The target is a putative bacterial pterin-4-alpha-carbinolamine dehydratase: MSDILSRDEIDDALGKLEGWHHFPDEPSIKKSFEFKSFVRAFGFMSQVALLAEKQNHHPDWSNSYNKLQISLSSHDVNAITTRDIRLATSIEKLPR

The starting binder is an antibody Fv: VH: QITLKESGPTLVKPTQTLTLTCTFSGFPLLDVLVKVSWIRQPPGKALEWLASIFFLDRKRYNPSLKSRLTVTKDTSKNQVVLTMTNMDPVDTATYYCARLDEDWFDYWGQGTLVTVSS VL: DIQMTQSPSSLSTSVGDRVTITCRASQDIGSILAWYQQKPGKAPKLLIYDAADLESGVASRFSGSGSGTDFTFTISSLQPEDVATYFCQQGYSSSATFGQGTKLEIK

In silico complex, binder last:
């Protein structure tokens, strides 16, 4: 179920997610990834794309060679919601 | 071991307020993705979500019933209390307490039938 | 609210038969759909979550598929203990909503 999160709820959720950050006044959570090769980065992105489609919640992201930045936000409400936290949690379960 | 159990009256007169208690164990309400929820089922009809309570006593209500519903938590007793005002015979249903984990209800109480009649 | 429409409303088949129940969402919910079994006088039991993932301890004859708006629940070989009502639930929106259920009986 989708819920807009308060600052305290975001902080608690990010305390359980290694490397995810939320900056003040930004309606997103972000993590940077680095891989040994482009193929591994793209493979990881392909798995994230499957999760995103499954959850009907899609990241804003950028990739440069072996580096990937993922930004999650609920654009329809311009906020961080439980949709963002669930997708981040699922991404962290993926093998690298 | 995760458990939930509903308790409260089984018979209520029209216009009275229903108060139901859910006693739960085996999990904390310390995650934004975990909720304790109330769901009802009129005899032979679909399930209807009523309310949820979760981390930091955050509350959500079914918009169609919001004016009649209050949910509260007593953390010291692992209890969640539902109050529903102005009961009517159409509110006759089995009332369930359930755990929401992410997006589905993975553990349910046995339910309690509440009959609203004159 | 997201409406969930199940088909059929009831079904009577024989032990060993393949059972198929469908659920349609009024809008795209991705795969954020669960299937429940409810036996008479009992609480619902979660069988399948995320459209196709089997809950722990649930028999492998139960399966689910679909995404977006159209979902299917299958029992590969009906057993006597599977007599129950089955229903879907979406968890995508801010309110959970349920299908009306499919009553499954044995001939």

The site spans the target's N-terminal loop, Met1 to Leu5, and nearby helical surfaces. One presents the acidic Asp8, Glu9 and Asp12, followed by Lys16. Another carries Lys54 and Gln55, leading into the loop residue Asn56, and a third runs from Thr82 to Thr89 and includes Arg83 and Arg86.

Binder residues take the prefix H: for the heavy chain or L: for the light chain, and target residues have none. Numbering is sequential along each chain. All structures and binding effects described here are computed predictions, with no laboratory measurement behind them. Each round alters the template, the best design so far, and is compared with it.

Round 1 pairs H:Asp103Pro with L:Gly91Pro and comes out far behind in the prediction. In the template, H:Asp103 in CDR-H3 forms salt bridges with Arg83 and Arg86 and hydrogen-bonds to the backbone of Met1, as does the backbone of L:Gly91 in CDR-L3. The variant has no reliable placement. Proline lacks both a charge and a backbone NH and restricts loop shape, so either change could be responsible.

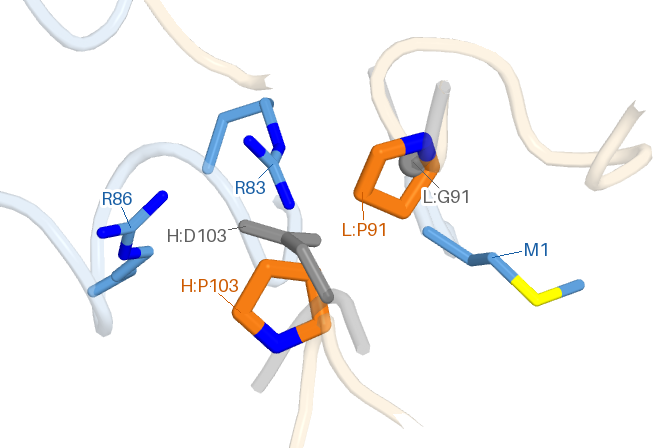
H:Asp103Pro and L:Gly91Pro laid onto the template's pose near Met1, Arg83 and Arg86, with old side chains gray, new ones orange and target residues blue. Dashes in these pictures mark polar contacts in a single prediction; some don't hold up in repeat predictions, and the text doesn't count them.

Round 2 makes the change L:Tyr92His, and the modelled interaction gets much weaker. The CDR-L3 tyrosine rests against Asn56, whereas the histidine variant cannot be positioned with confidence. A smaller, more polar ring may cover this patch less well. The template keeps its tyrosine.

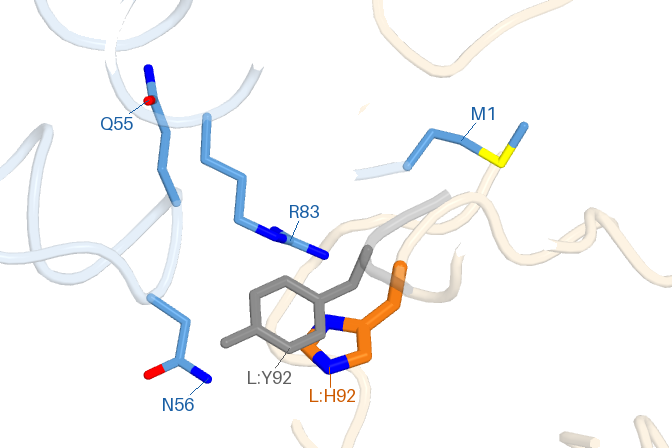
L:Tyr92His with Met1, Gln55, Asn56 and Arg83.

In round 3, H:Lys35Ile comes out behind in the prediction and is dropped. The CDR-H1 lysine forms a salt bridge with Asp3, and the variant's binding geometry is uncertain. The change removes a charge but also introduces a rigid, branched side chain that may fit poorly, so the lost bridge need not be the cause.

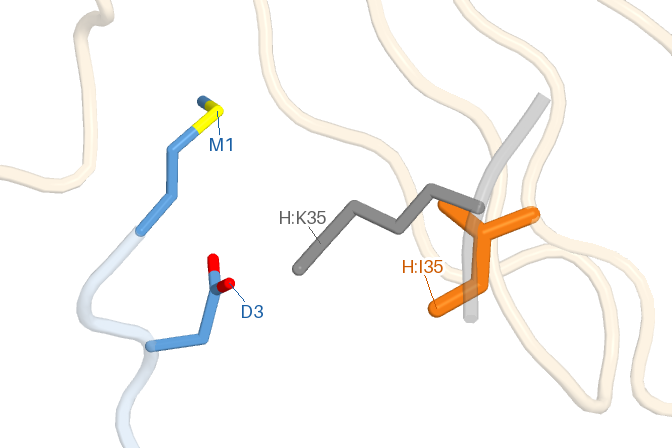
H:Lys35Ile laid onto the template's pose beside Met1 and Asp3.

Round 4 combines L:Gly91Asp and L:Ala96Val, leaving the modelled interaction far weaker. Both original CDR-L3 residues meet Met1, the glycine through a backbone hydrogen bond and the alanine through packing. No dependable arrangement emerges for the variant. Larger side chains may crowd the target's N-terminus, though their separate effects are unknown, and neither is kept.

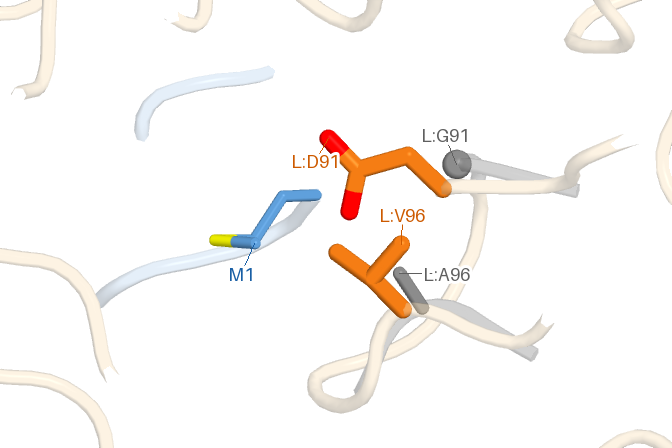
L:Gly91Asp and L:Ala96Val around Met1.

With H:Leu30Asn, round 5 comes out ahead in the prediction and supplies the new template. This CDR-H1 position makes a backbone hydrogen bond to Lys16 both before and after, so the contacts do not explain the gain. A polar side chain may simply suit the surroundings better.

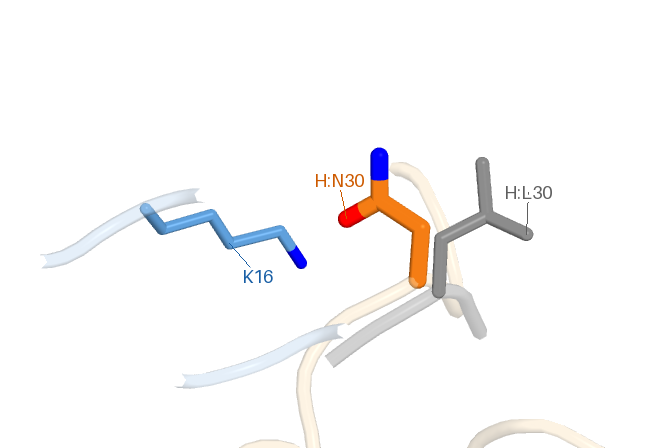
H:Leu30Asn beside Lys16.

Round 6 tries H:Leu56Phe and finishes about level in the prediction. The CDR-H2 leucine lies against Asp8 and Glu9, and the larger ring reaches Asp12 as well. Covering more of the helix brings no clear benefit here, and the template is unchanged.

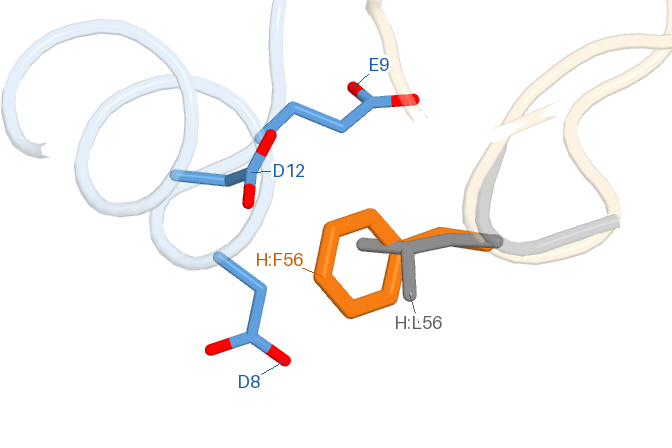
H:Leu56Phe with Asp8, Glu9 and Asp12.

In round 7, H:Leu33Val makes the modelled interaction much weaker. The CDR-H1 leucine nestles against Thr82, Ile85 and Arg86, while the valine variant has no trustworthy placement. Valine is also hydrophobic, but it is shorter and branches nearer the backbone, so it probably cannot reach far enough into this patch. Leucine stays.

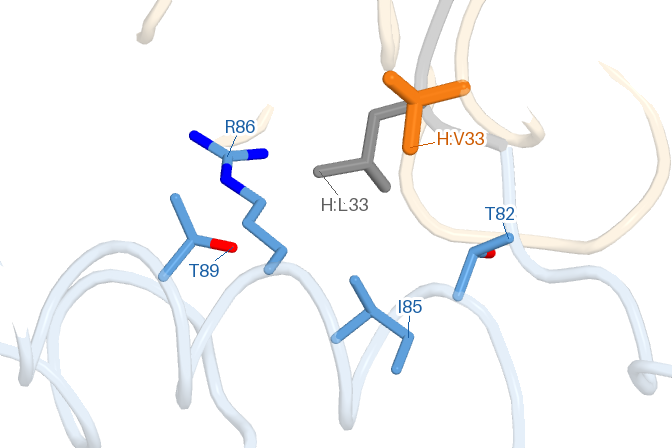
H:Leu33Val with Thr82, Ile85, Arg86 and Thr89.

Round 8 introduces H:Phe55Lys, and the modelled interaction gets stronger. The CDR-H2 phenylalanine touches Asp12 without offering anything to its charge. Lysine preserves the packing and adds a salt bridge, the likely source of the gain. The change enters the template.

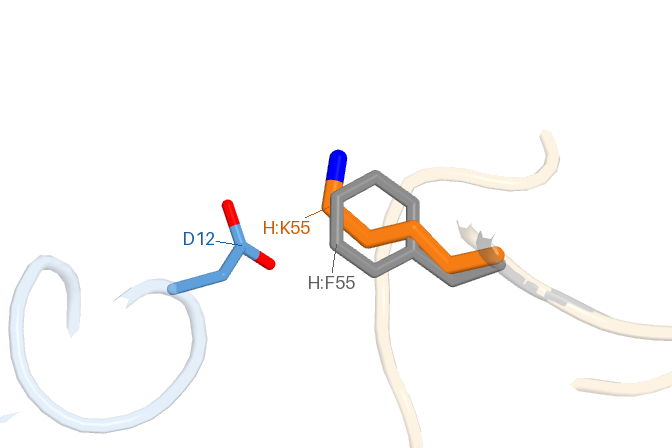
H:Phe55Lys next to Asp12.

L:Ser31Gly, in round 9, comes out ahead in the prediction and is carried forward. The CDR-L1 serine both packs against Lys54 and shares a backbone hydrogen bond with it, and glycine retains only the bond. No added contact explains the result, although glycine's flexibility may let the backbone settle more comfortably.

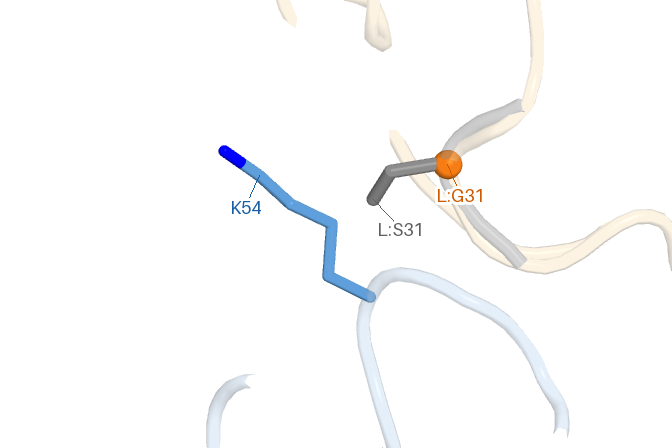
L:Ser31Gly next to Lys54.

Round 10 joins H:Glu102Phe to L:Ile29Gln and falls far behind in the prediction. In CDR-H3, phenylalanine still lies against Arg86 and gains packing with Thr89 and a backbone hydrogen bond with Met1, but it gives up the glutamate's salt bridge to Arg86. The CDR-L1 position only grazes Asn56 in either form. The lost charge pair is the likelier cause, though neither change is tested alone. Both are discarded.

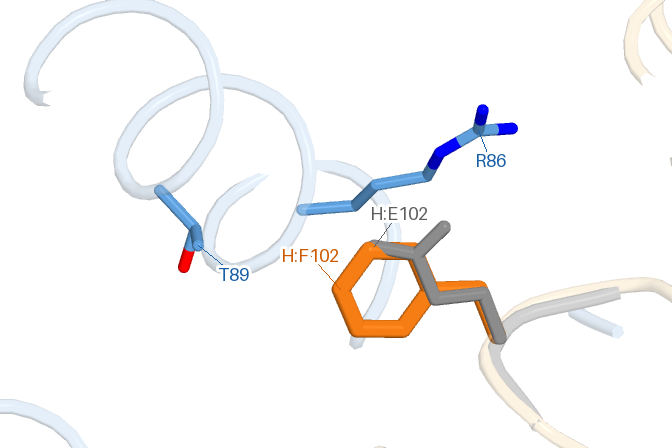
H:Glu102Phe with Arg86 and Thr89.

Round 11 combines H:Lys35Gly with H:Leu56Phe, and the modelled interaction gets much stronger. Glycine loses the lysine's salt bridge to Asp3 and makes no consistent target contact. The phenylalanine spans Asp8, Glu9 and Asp12, where this template's leucine meets only Asp8. Meanwhile, H:Arg58 gains a salt bridge to Asp3 and packing against Asp3 and Leu5, while releasing its hydrogen bond to the Ile4 backbone. H:Val32 loses touch with Leu5, and L:Ala96 with Met1.

Removing the lysine side chain may make room for H:Arg58 to take over at Asp3, room that isoleucine would not offer. The level result of round 6 also points toward the glycine, but that round used an earlier template, and the changes may cooperate. Both are carried forward.

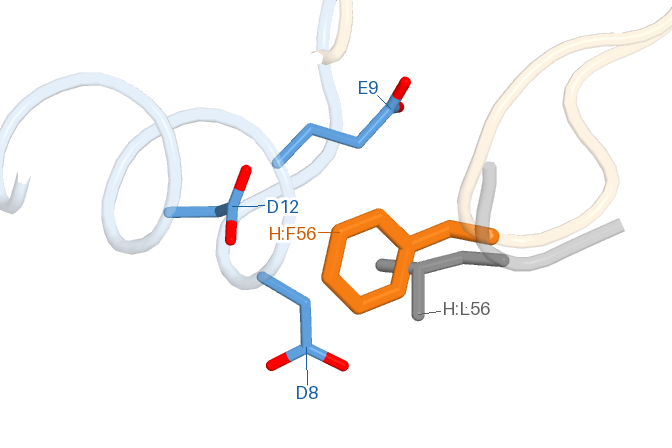
H:Leu56Phe alongside Asp8, Glu9 and Asp12.

In round 12, H:Arg58Asn comes out far behind in the prediction. The CDR-H2 arginine lies across Asp3, Leu5 and Glu9 and forms salt bridges with the acids, whereas asparagine only hydrogen-bonds to Glu9. It presumably lacks the reach and charge to link the N-terminal loop with the helix. Contacts appear elsewhere, from H:Val32 to Asp12 and from H:Glu102 and L:Ala96 to Met1, but do not compensate.

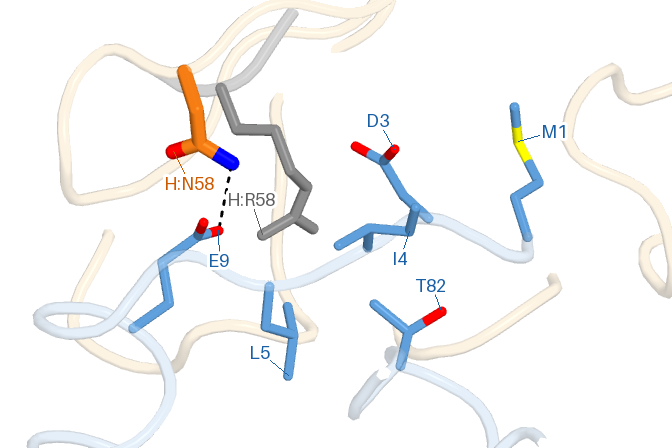
H:Arg58Asn among Met1, Asp3, Ile4, Leu5, Glu9 and Thr82.

Round 13 tries H:Arg58Glu, and the modelled interaction gets far weaker. Glutamate still touches Glu9, but the arginine's salt bridges give way to a close approach of negative charges, which probably repel. The same outlying contacts appear as in round 12. Together these rounds argue for a long, positive side chain, and arginine remains.

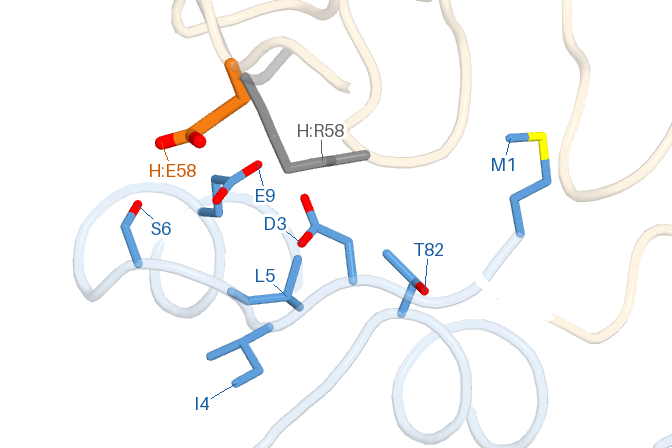
H:Arg58Glu with Met1, Asp3 through Ser6, Glu9 and Thr82.

L:Asp28Tyr leaves the modelled interaction about the same in round 14. Either residue at this CDR-L1 position merely brushes Asn56, which probably explains why such a difference in size and charge matters so little. The template keeps aspartate.

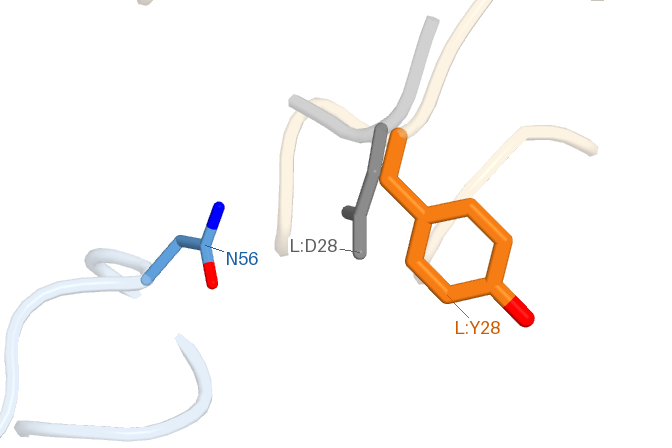
L:Asp28Tyr near Asn56.

Round 15, H:Lys55Arg, roughly ties with the template in the prediction and is not adopted. Both side chains pack against Asp12, form a salt bridge with it and sit near the like charge of Lys16. Elsewhere, H:Asp31 loses its bridge to Lys16, while H:Glu102 and L:Ala96 pick up contacts with Met1. Either positive residue appears to serve.

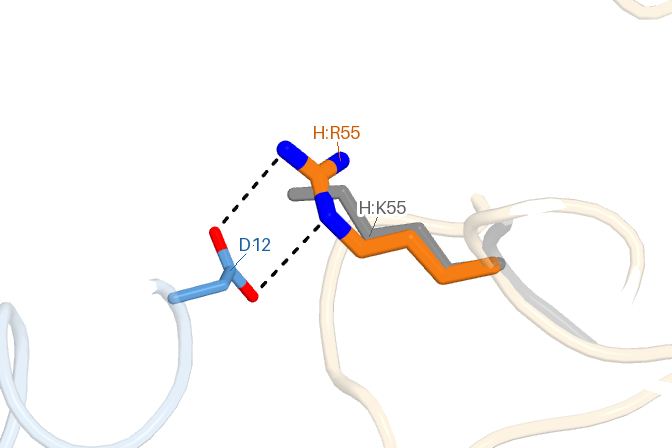
H:Lys55Arg beside Asp12.

Round 16 pairs H:Leu33Met with L:Ser94Gln and comes out about even in the prediction. Methionine covers Thr82, Ile85 and Arg86 as leucine does, supporting the idea that valine was too short. In CDR-L3, glutamine trades the serine's hydrogen bonds to Asp3 and the Ser2 backbone for packing against Ser2. The outlying contacts of round 12 also appear. Opposing effects could be cancelling, and neither change is kept.

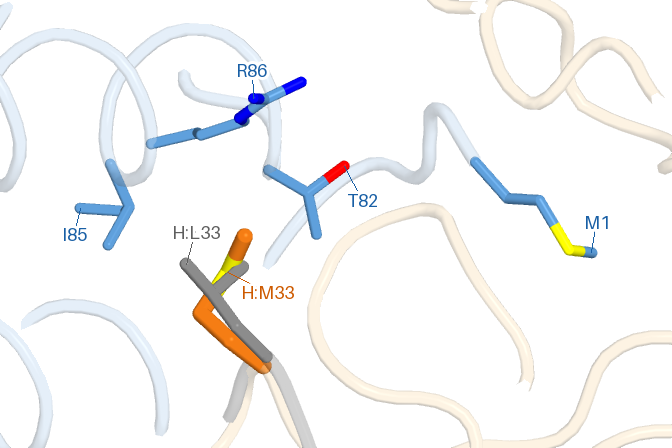
H:Leu33Met with Met1, Thr82, Ile85 and Arg86.

In round 17, H:Arg60Ile leaves the modelled interaction essentially unchanged, so the template stands. Isoleucine preserves this CDR-H2 position's packing against Met1 and Asp3 but loses the salt bridge to Asp3. H:Glu102 and L:Ala96 gain contacts with Met1, and L:Tyr92 with Arg83, while H:Asp31 loses its bridge to Lys16 and H:Arg58 its packing against Asp3. The charge may be dispensable because H:Arg58 still pairs with that acid.

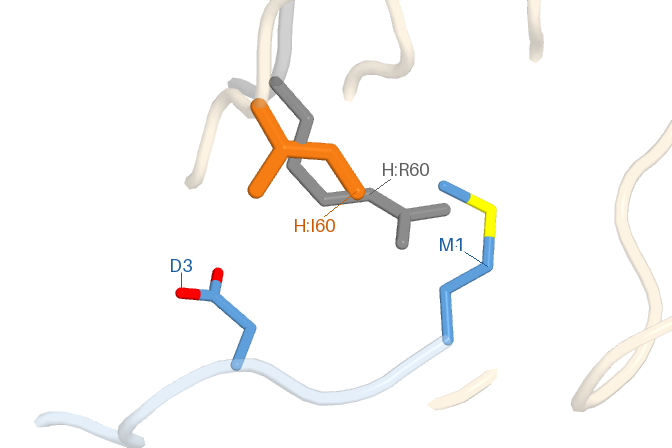
H:Arg60Ile with Met1 and Asp3.

The best design overall is the template from round 11, far ahead of the start in the prediction and with a confidently modelled interface. It carries H:Leu30Asn, H:Lys35Gly, H:Phe55Lys, H:Leu56Phe and L:Ser31Gly.

Its sequence is: VH: QITLKESGPTLVKPTQTLTLTCTFSGFPLNDVLVGVSWIRQPPGKALEWLASIFKFDRKRYNPSLKSRLTVTKDTSKNQVVLTMTNMDPVDTATYYCARLDEDWFDYWGQGTLVTVSS VL: DIQMTQSPSSLSTSVGDRVTITCRASQDIGGILAWYQQKPGKAPKLLIYDAADLESGVASRFSGSGSGTDFTFTISSLQPEDVATYFCQQGYSSSATFGQGTKLEIK

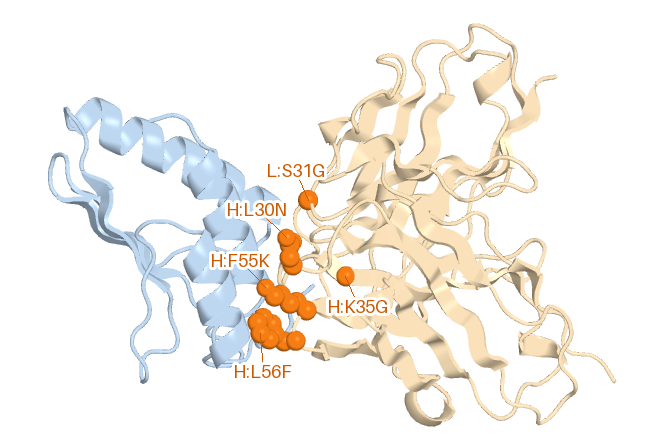
The whole final complex, with the target pale blue, the binder pale orange and side chains that differ from the start as orange spheres.

Against this target, the predictions favor well-placed complementary charges. The acidic surface calls for H:Arg58 reaching Asp3 and Glu9, and lysine or arginine at H:55 facing Asp12. The basic patch at Arg83 and Arg86 appears to prefer acids at H:102 and H:103, although that evidence comes from paired changes. A hydrophobic side chain with the reach of leucine or methionine suits H:33, and tyrosine suits L:92 beside Asn56.

The predictions also favor asparagine at H:30, glycine at L:31, and glycine at H:35 together with phenylalanine at H:56, while L:28 and H:60 tolerate the replacements tried. They argue against a short or acidic residue at H:58, valine at H:33, isoleucine at H:35 and histidine at L:92. Around Met1, they favor keeping L:91 and L:96 small and avoiding the proline pair at H:103 and L:91.